Mutations at the interface of a minibinder with a Monoglobus pectinilyticus protein

The target was a copper amine oxidase N-terminal domain-containing protein from Monoglobus pectinilyticus, possibly a single domain of it. The site was a surface of β-strands and their connecting loops, and the binder was an 88-residue helical minibinder. All structures and binding outcomes described here were computed, and none has been measured.

Target sequence: MMLPMDEIYKYIGAKTIDWNNEYKSIAMEYNGNYIYMMLDNKGIIVNGESYDMGYPMTMIDDVAYVPLTAIEMTITQNVTWNGEQYRIDIN

Starting binder sequence: SLEEEAEEALRRLERLGERLLRAAEEAGGSKPEIREAMREIYRAVKSSMEAVLARARSEEERERIRRRFFRLLFSAMQSAFLLLMKAQ

Modelled complex:
Amino acid sequence: MMLPMDEIYKYIGAKTIDWNNEYKSIAMEYNGNYIYMMLDNKGIIVNGESYDMGYPMTMIDDVAYVPLTAIEMTITQNVTWNGEQYRIDIN
Amino acid sequence: SLEEEAEEALRRLERLGERLLRAAEEAGGSKPEIREAMREIYRAVKSSMEAVLARARSEEERERIRRRFFRLLFSAMQSAFLLLMKAQ
Repeated sequence: MMLPMDEIYKYIGAKTIDWNNEYKSIAMEYNGNYIYMMLDNKGIIVNGESYDMGYPMTMIDDVAYVPLTAIEMTITQNVTWNGEQYRIDIN
Repeated sequence: SLEEEAEEALRRLERLGERLLRAAEEAGGSKPEIREAMREIYRAVKSSMEAVLARARSEEERERIRRRFFRLLFSAMQSAFLLLMKAQ
């Protein structure tokens, strides 16, 4: 399932940090999580850890799409800084 | 000023990131080595940013400083990602 990146990340409340037009890459921040993706690449970096989305971020008619797995990885990295935090069961 | 301290920290982090990625390449440039460098860079940037943000006096100042640290992190992760694309 491919989803329009800008609309979905805006809907969940993510903020764009920056876009690099040379590499077609984007960085965003969501609930304390740092996210990086590059067009036509299956990799996603969340908080310095790389994951495979299974399908690349893809541009169609100037609209970027991401697989549902990108959203899942963005949301499941829990960084609520209230003292201690663990991601073990969510990773 | 806090902004001057942030800028000095950002310069140190930029050099650290460059050294860590170069060392990963020289050690063989494998995906595990590059991923470890990425984790180290992220931790260093986050730790330095949190130390500076703890002294910010307003949410506006905190957000401005956070964005600067995140932009440095963006450049570093992009460099690391390019290395991952070449790695075995």

In the starting model, the binder's third helix lay across the target's strands, with F74, M77, Q78 and F81 gathered around target Y36. Its second helix met the target between I45 and S50. Each round altered the best design so far and was judged against it.

Round 1 introduced E63→Q in the third helix, a change that would probably compromise binding. Binder E63 had grazed target K15, whereas glutamine made no steady contact, and binder M77 lost its contact with target Y34. Removing a negative charge near the lysine may have cost some attraction. The starting design was retained.

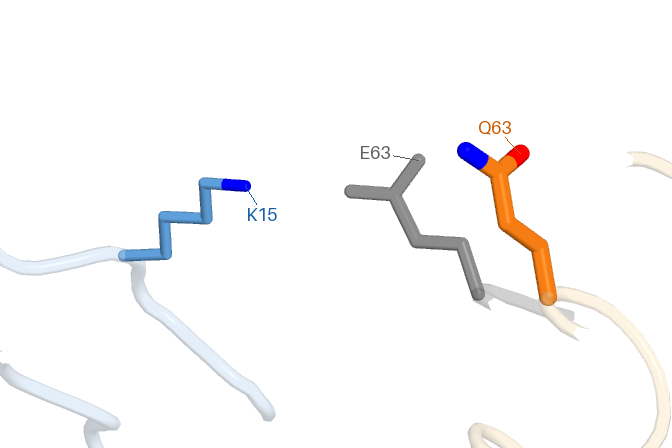
E63→Q beside target K15, with the old side chain in gray, the new one in orange and target residues in blue. Dashes in these pictures mark polar contacts in a single prediction; the text goes by what most predictions agree on, which may be fewer bonds.

Round 2 made M38→A in the binder's second helix, which was predicted to weaken binding. The methionine had rested against target I45, while alanine only brushed target G48. Binder R39 gained packing against target E49, but this apparently could not replace the lost hydrophobic contact, and the mutation was dropped.

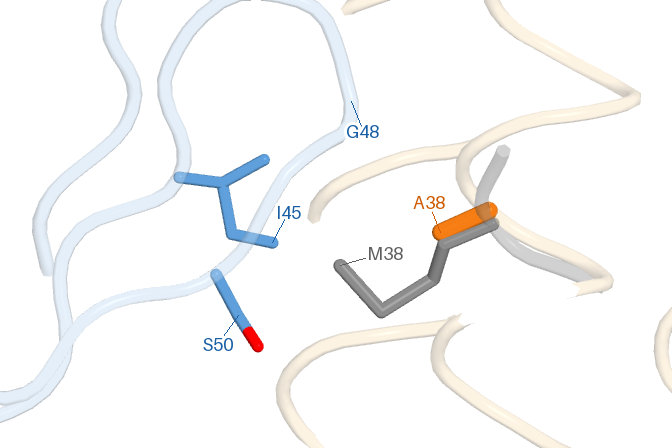
Binder M38→A with target I45, G48 and S50.

In round 3, R67→M in the third helix yielded a tighter predicted binder. The arginine had no lasting contact with the target, but methionine settled against target I17, plausibly because a flexible nonpolar chain suits that hydrophobic strand residue. Binder M77 again lost target Y34, so that loss alone need not be harmful. This variant became the best design so far.

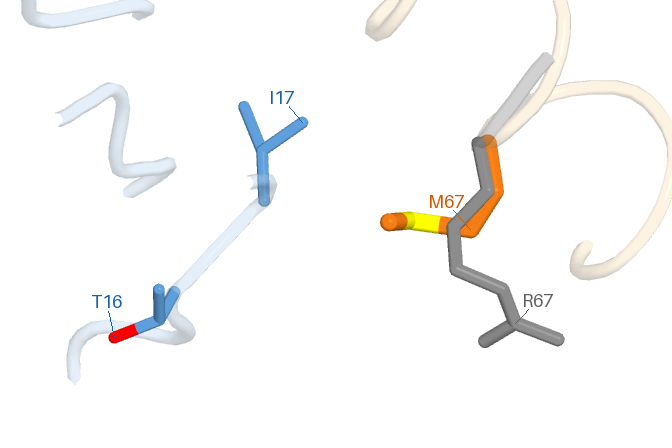
R67→M with target T16 and I17.

The F74→Q variant of round 4 was impaired in predicted binding. From the middle of the third helix, the phenylalanine had covered target D18, W19, N20, S25, I26, A27 and Y36, with a backbone hydrogen bond to Y34. Glutamine kept only A27. Binder M67 and F70 also lost target I17, and binder E63 lost a salt bridge to target K15. New contacts from binder R66 and M67 to target T16, and from R66 to target E29, seemingly did not make up for the broad aromatic surface. F74 was kept.

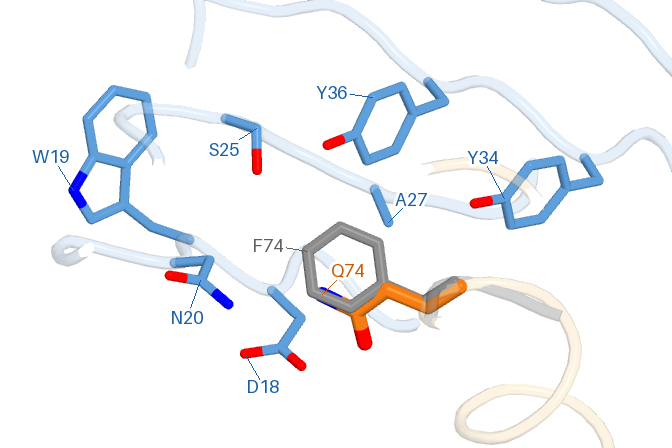
F74→Q with target D18, W19, N20, S25, A27, Y34 and Y36.

Round 5 tested L82→Q, and the variant was expected to bind far less tightly. Both side chains, near the end of the third helix, lay against the target's loop residue Y23, so the contacts did not explain the size of the loss. Leucine may simply be the better nonpolar partner for that ring, and it was retained.

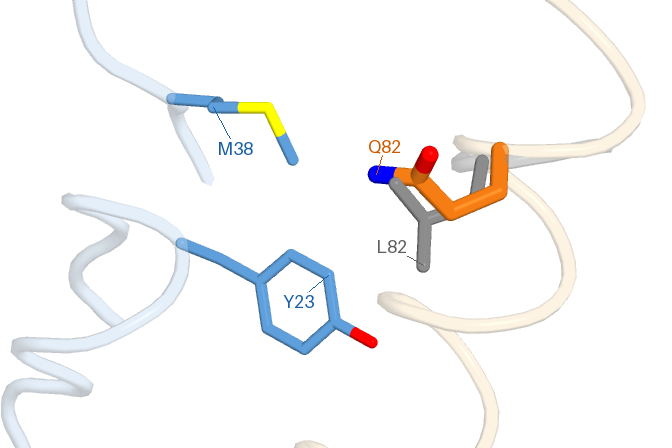
L82→Q with target Y23 and M38.

Introduced in round 6, F81→Y was a large setback for predicted binding. Either ring contacted target Y36, M38, N41, G43 and I45, leaving no change of partners to account for the result. The added hydroxyl may have been crowded or poorly solvated in this largely nonpolar patch. The mutation was discarded.

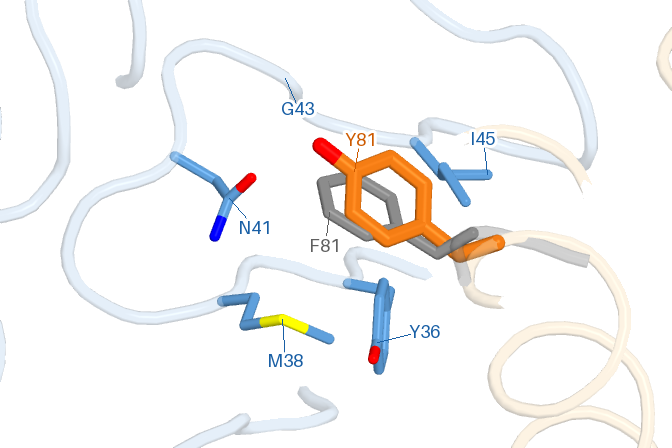
F81→Y with target Y36, M38, N41, G43 and I45.

Round 7 tried L84→K in the third helix, which would probably compromise binding severely. The leucine had made only glancing contact with target S50, yet the lysine variant could not be placed reliably on the target. So slight a contact hardly explained this, and L84 was kept.

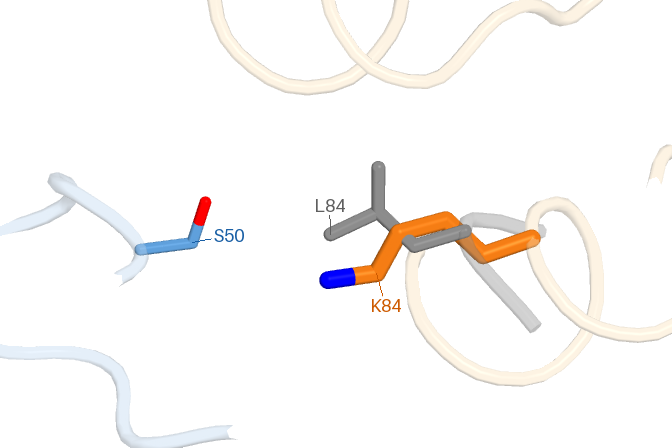
L84→K near target S50, with the variant laid onto the earlier design's pose.

In round 8, L73→I in the third helix made about no difference to predicted binding. Isoleucine leaned on target Y34 as leucine had, and binder Y42 also reached that tyrosine. A hydrophobic side chain of equal size seemed to serve equally well, and the best design so far kept its leucine.

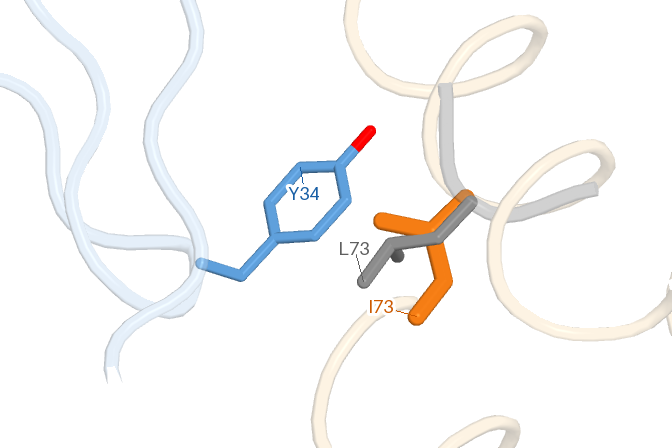
L73→I with target Y34.

L73→V, applied in round 9, yielded a looser predicted binder and was not adopted. Valine still touched target Y34, so no partner was lost. Being one carbon smaller than leucine or isoleucine, it may have filled the space beside the ring less completely.

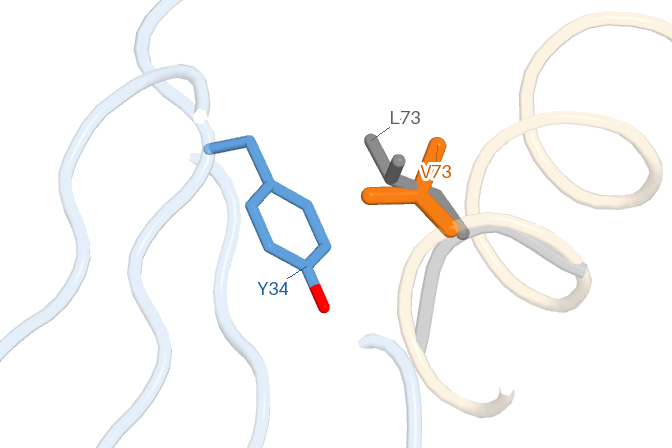
L73→V with target Y34.

The Q78→A variant of round 10 was greatly impaired in predicted binding. Binder Q78 had sat among target N20, Y23 and Y36 and formed a hydrogen bond to target S25. With alanine, no dependable model of the complex emerged. This suggested that the polar cluster needed a side chain able to reach and bond with it, and the glutamine stayed.

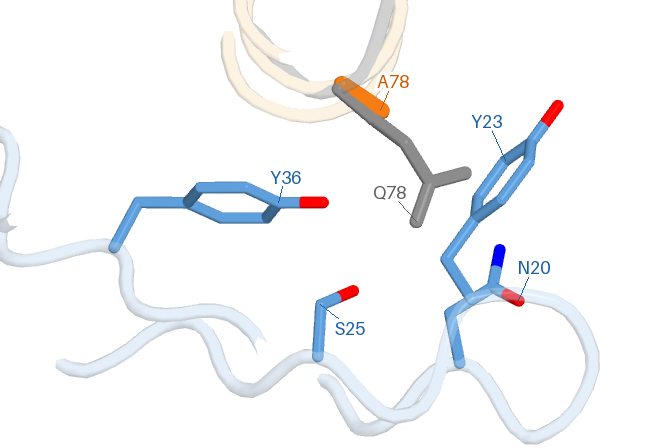
Q78→A with target N20, Y23, S25 and Y36.

Round 11 combined R35→V in the second helix with L73→T in the third, and the variant was expected to bind much less tightly. Binder R35 had hydrogen-bonded to target S50 and L73 had packed against target Y34, but the variant's placement was uncertain. Valine cannot make that side-chain bond, and threonine is smaller and more polar than leucine. Either could have been responsible, and neither was kept.

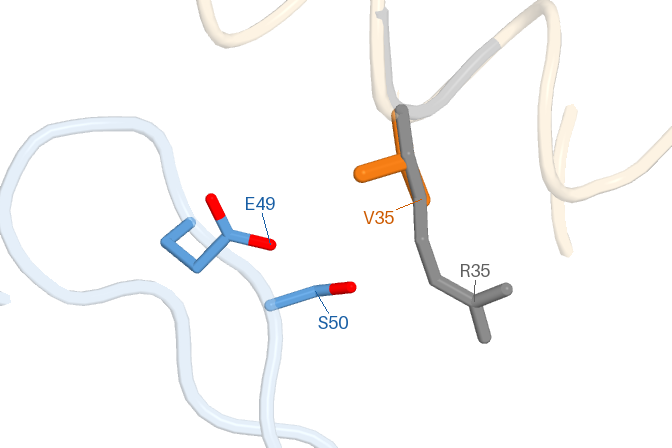
R35→V near target E49 and S50, with the variant laid onto the earlier design's pose.

In round 12, L84→Y was a major setback for predicted binding and was rejected. As with lysine, the complex could not be modelled with confidence. Since leucine scarcely reached target S50, the failure of both a charged and a bulky aromatic replacement might reflect a role in the binder's own helical packing.

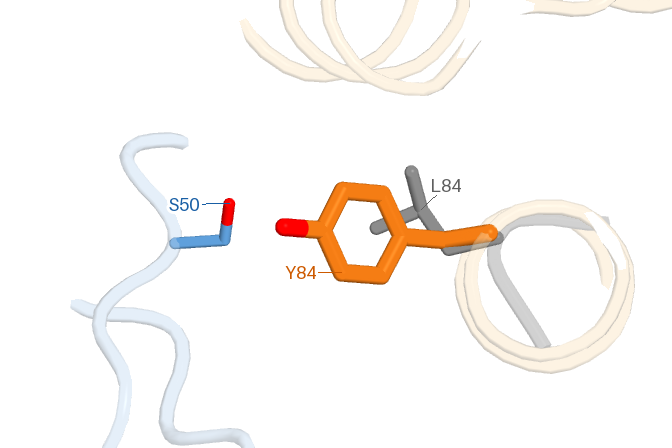
L84→Y with target S50.

Round 13 paired Y42→F with M85→R, which together would probably compromise binding severely. Binder Y42, in the second helix, had rested on the target's loop at N47 and G48 and hydrogen-bonded to N47, while binder M85 had touched target N41. The variant had no reliable bound arrangement. The effects of removing a hydroxyl and adding a charge could not be separated, and both mutations were dropped.

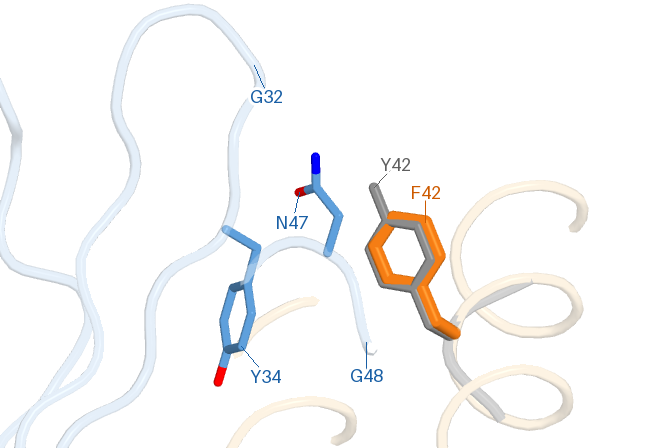
Y42→F near target G32, Y34, N47 and G48, with the variant laid onto the earlier design's pose.

In round 14, L73→R was predicted to make binding far weaker. Leucine had packed against target Y34, whereas the arginine variant could not be positioned with confidence. Together with the earlier substitutions, this suggested a space suited to a medium-sized hydrophobic residue and inhospitable to a long, charged one. L73 remained.

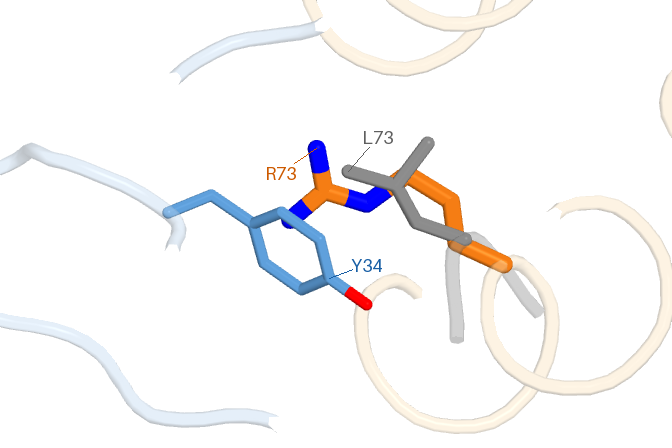
L73→R near target Y34, with the variant laid onto the earlier design's pose.

Q78→E, applied in round 15, yielded a tighter predicted binder. Glutamate preserved the packing against target N20, Y23 and Y36 and the hydrogen bond to S25, and added hydrogen bonds to N20 and Y36. A carboxylate has glutamine's reach but accepts hydrogen bonds through two oxygens, which probably suited these amide and hydroxyl donors. Although binder M77 lost target Y36, this became the best design so far.

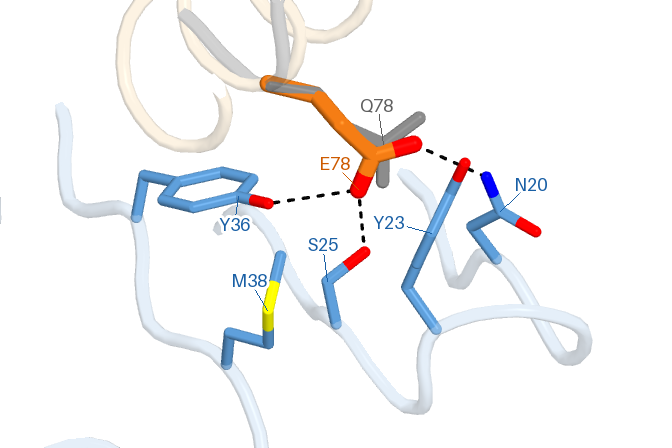
Q78→E with target N20, Y23, S25, Y36 and M38.

The round 16 variant, carrying F70→I and S75→R in the third helix, was improved in predicted binding. Binder F70 had contacted target I17 and E29, whereas isoleucine lay against I17 and Y34. Binder R66 formed a salt bridge with target E29, and binder M38 gained target G48. Binder F74 gained target I17 but lost D18 and W19, and binder Y42 lost its hydrogen bond to target N47. The smaller residue at 70 may have let the helix reseat, but R75, although it contacted the target no more steadily than serine had, could also have contributed. Both mutations were carried forward.

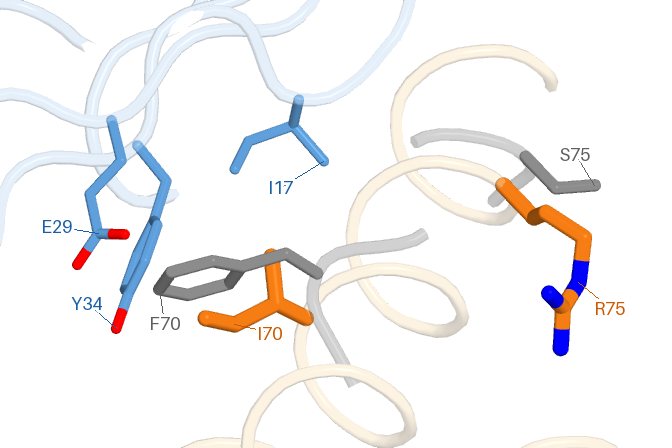
F70→I and S75→R with target I17, E29 and Y34.

Round 17 combined I70→R with E78→Q, and the variant was expected to bind less tightly. Arginine kept target Y34 but lost I17 and brought its positive charge near target K15, while the salt bridge from binder R66 to target E29 disappeared. Glutamine matched glutamate's contacts in this background, including hydrogen bonds to target N20 and Y36, and binder M77 regained both target Y34 and Y36. Charge repulsion was a plausible cause, but round 15 had also favored glutamate, so both mutations may have mattered. Neither was retained.

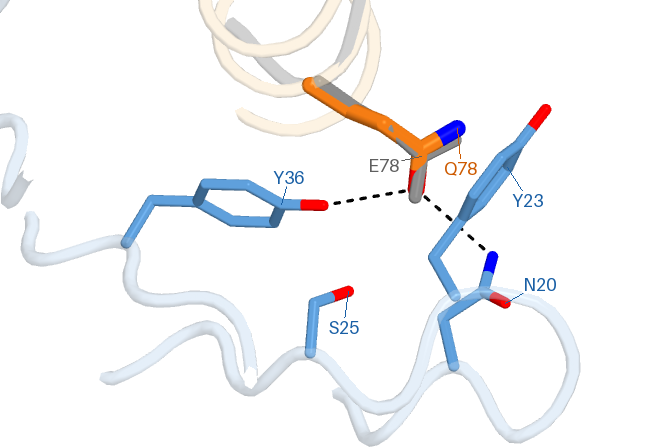
E78→Q with target N20, Y23, S25 and Y36.

In round 18, I70→K together with F74→Q was a large setback for predicted binding. Lysine kept target I17, lost Y34 and formed a salt bridge with E29, while binder R66 lost its own bridge to that glutamate. Glutamine at 74 touched target D18, A27 and Y36 but gave up I17, Y34 and I35. Round 4 had already pointed to a cost of removing this phenylalanine, and the lysine may have added to it by merely exchanging one salt bridge for another. The pair was discarded.

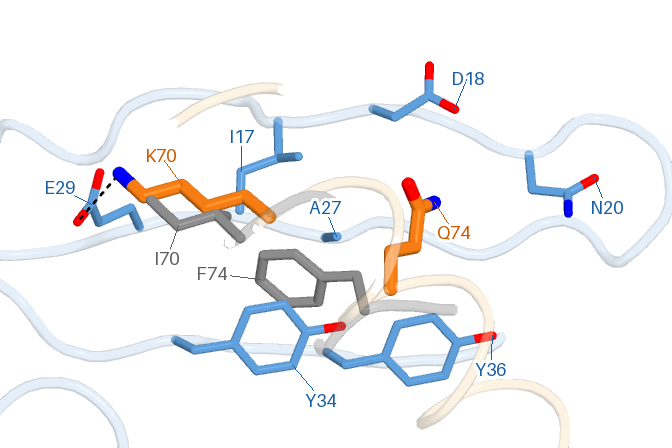
F74→Q and I70→K with target I17, D18, N20, A27, E29, Y34 and Y36.

The best design overall was that of round 16, carrying R67→M, F70→I, S75→R and Q78→E. Its interface was modelled with confidence, and it was predicted to bind far better than the starting design.

Final binder sequence: SLEEEAEEALRRLERLGERLLRAAEEAGGSKPEIREAMREIYRAVKSSMEAVLARARSEEERERIRMRFIRLLFRAMESAFLLLMKAQ

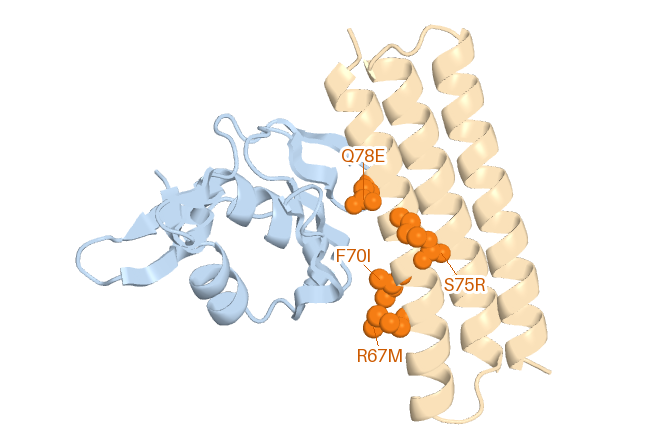
The final complex, with the target in pale blue, the binder in pale orange and side chains that differ from the start as orange spheres.

The predictions favored a mostly hydrophobic third helix across the target's strands. They preferred phenylalanine at binder position 74, over target A27 and Y36, and at 81, against target Y36, M38 and I45. Around these, they favored methionine at 67 for target I17, leucine or isoleucine at 73 for target Y34, leucine at 82 for target Y23 and methionine at 38 for target I45. Isoleucine at 70 was favored too, though only in combination with R75. The polar cluster around target N20, S25 and Y36 was best served by glutamate at 78, and at the edges the best model paired binder R39 and R66 with target E49 and E29.

The predictions disfavored shortening binder residues 38, 73 or 78, placing glutamine at 74 or 82, adding a hydroxyl at 81 and neutralizing E63. Positive charge fared poorly at 73 and, in combined mutations, at 70. They also favored leaving binder L84 in place, despite its slight contact with the target.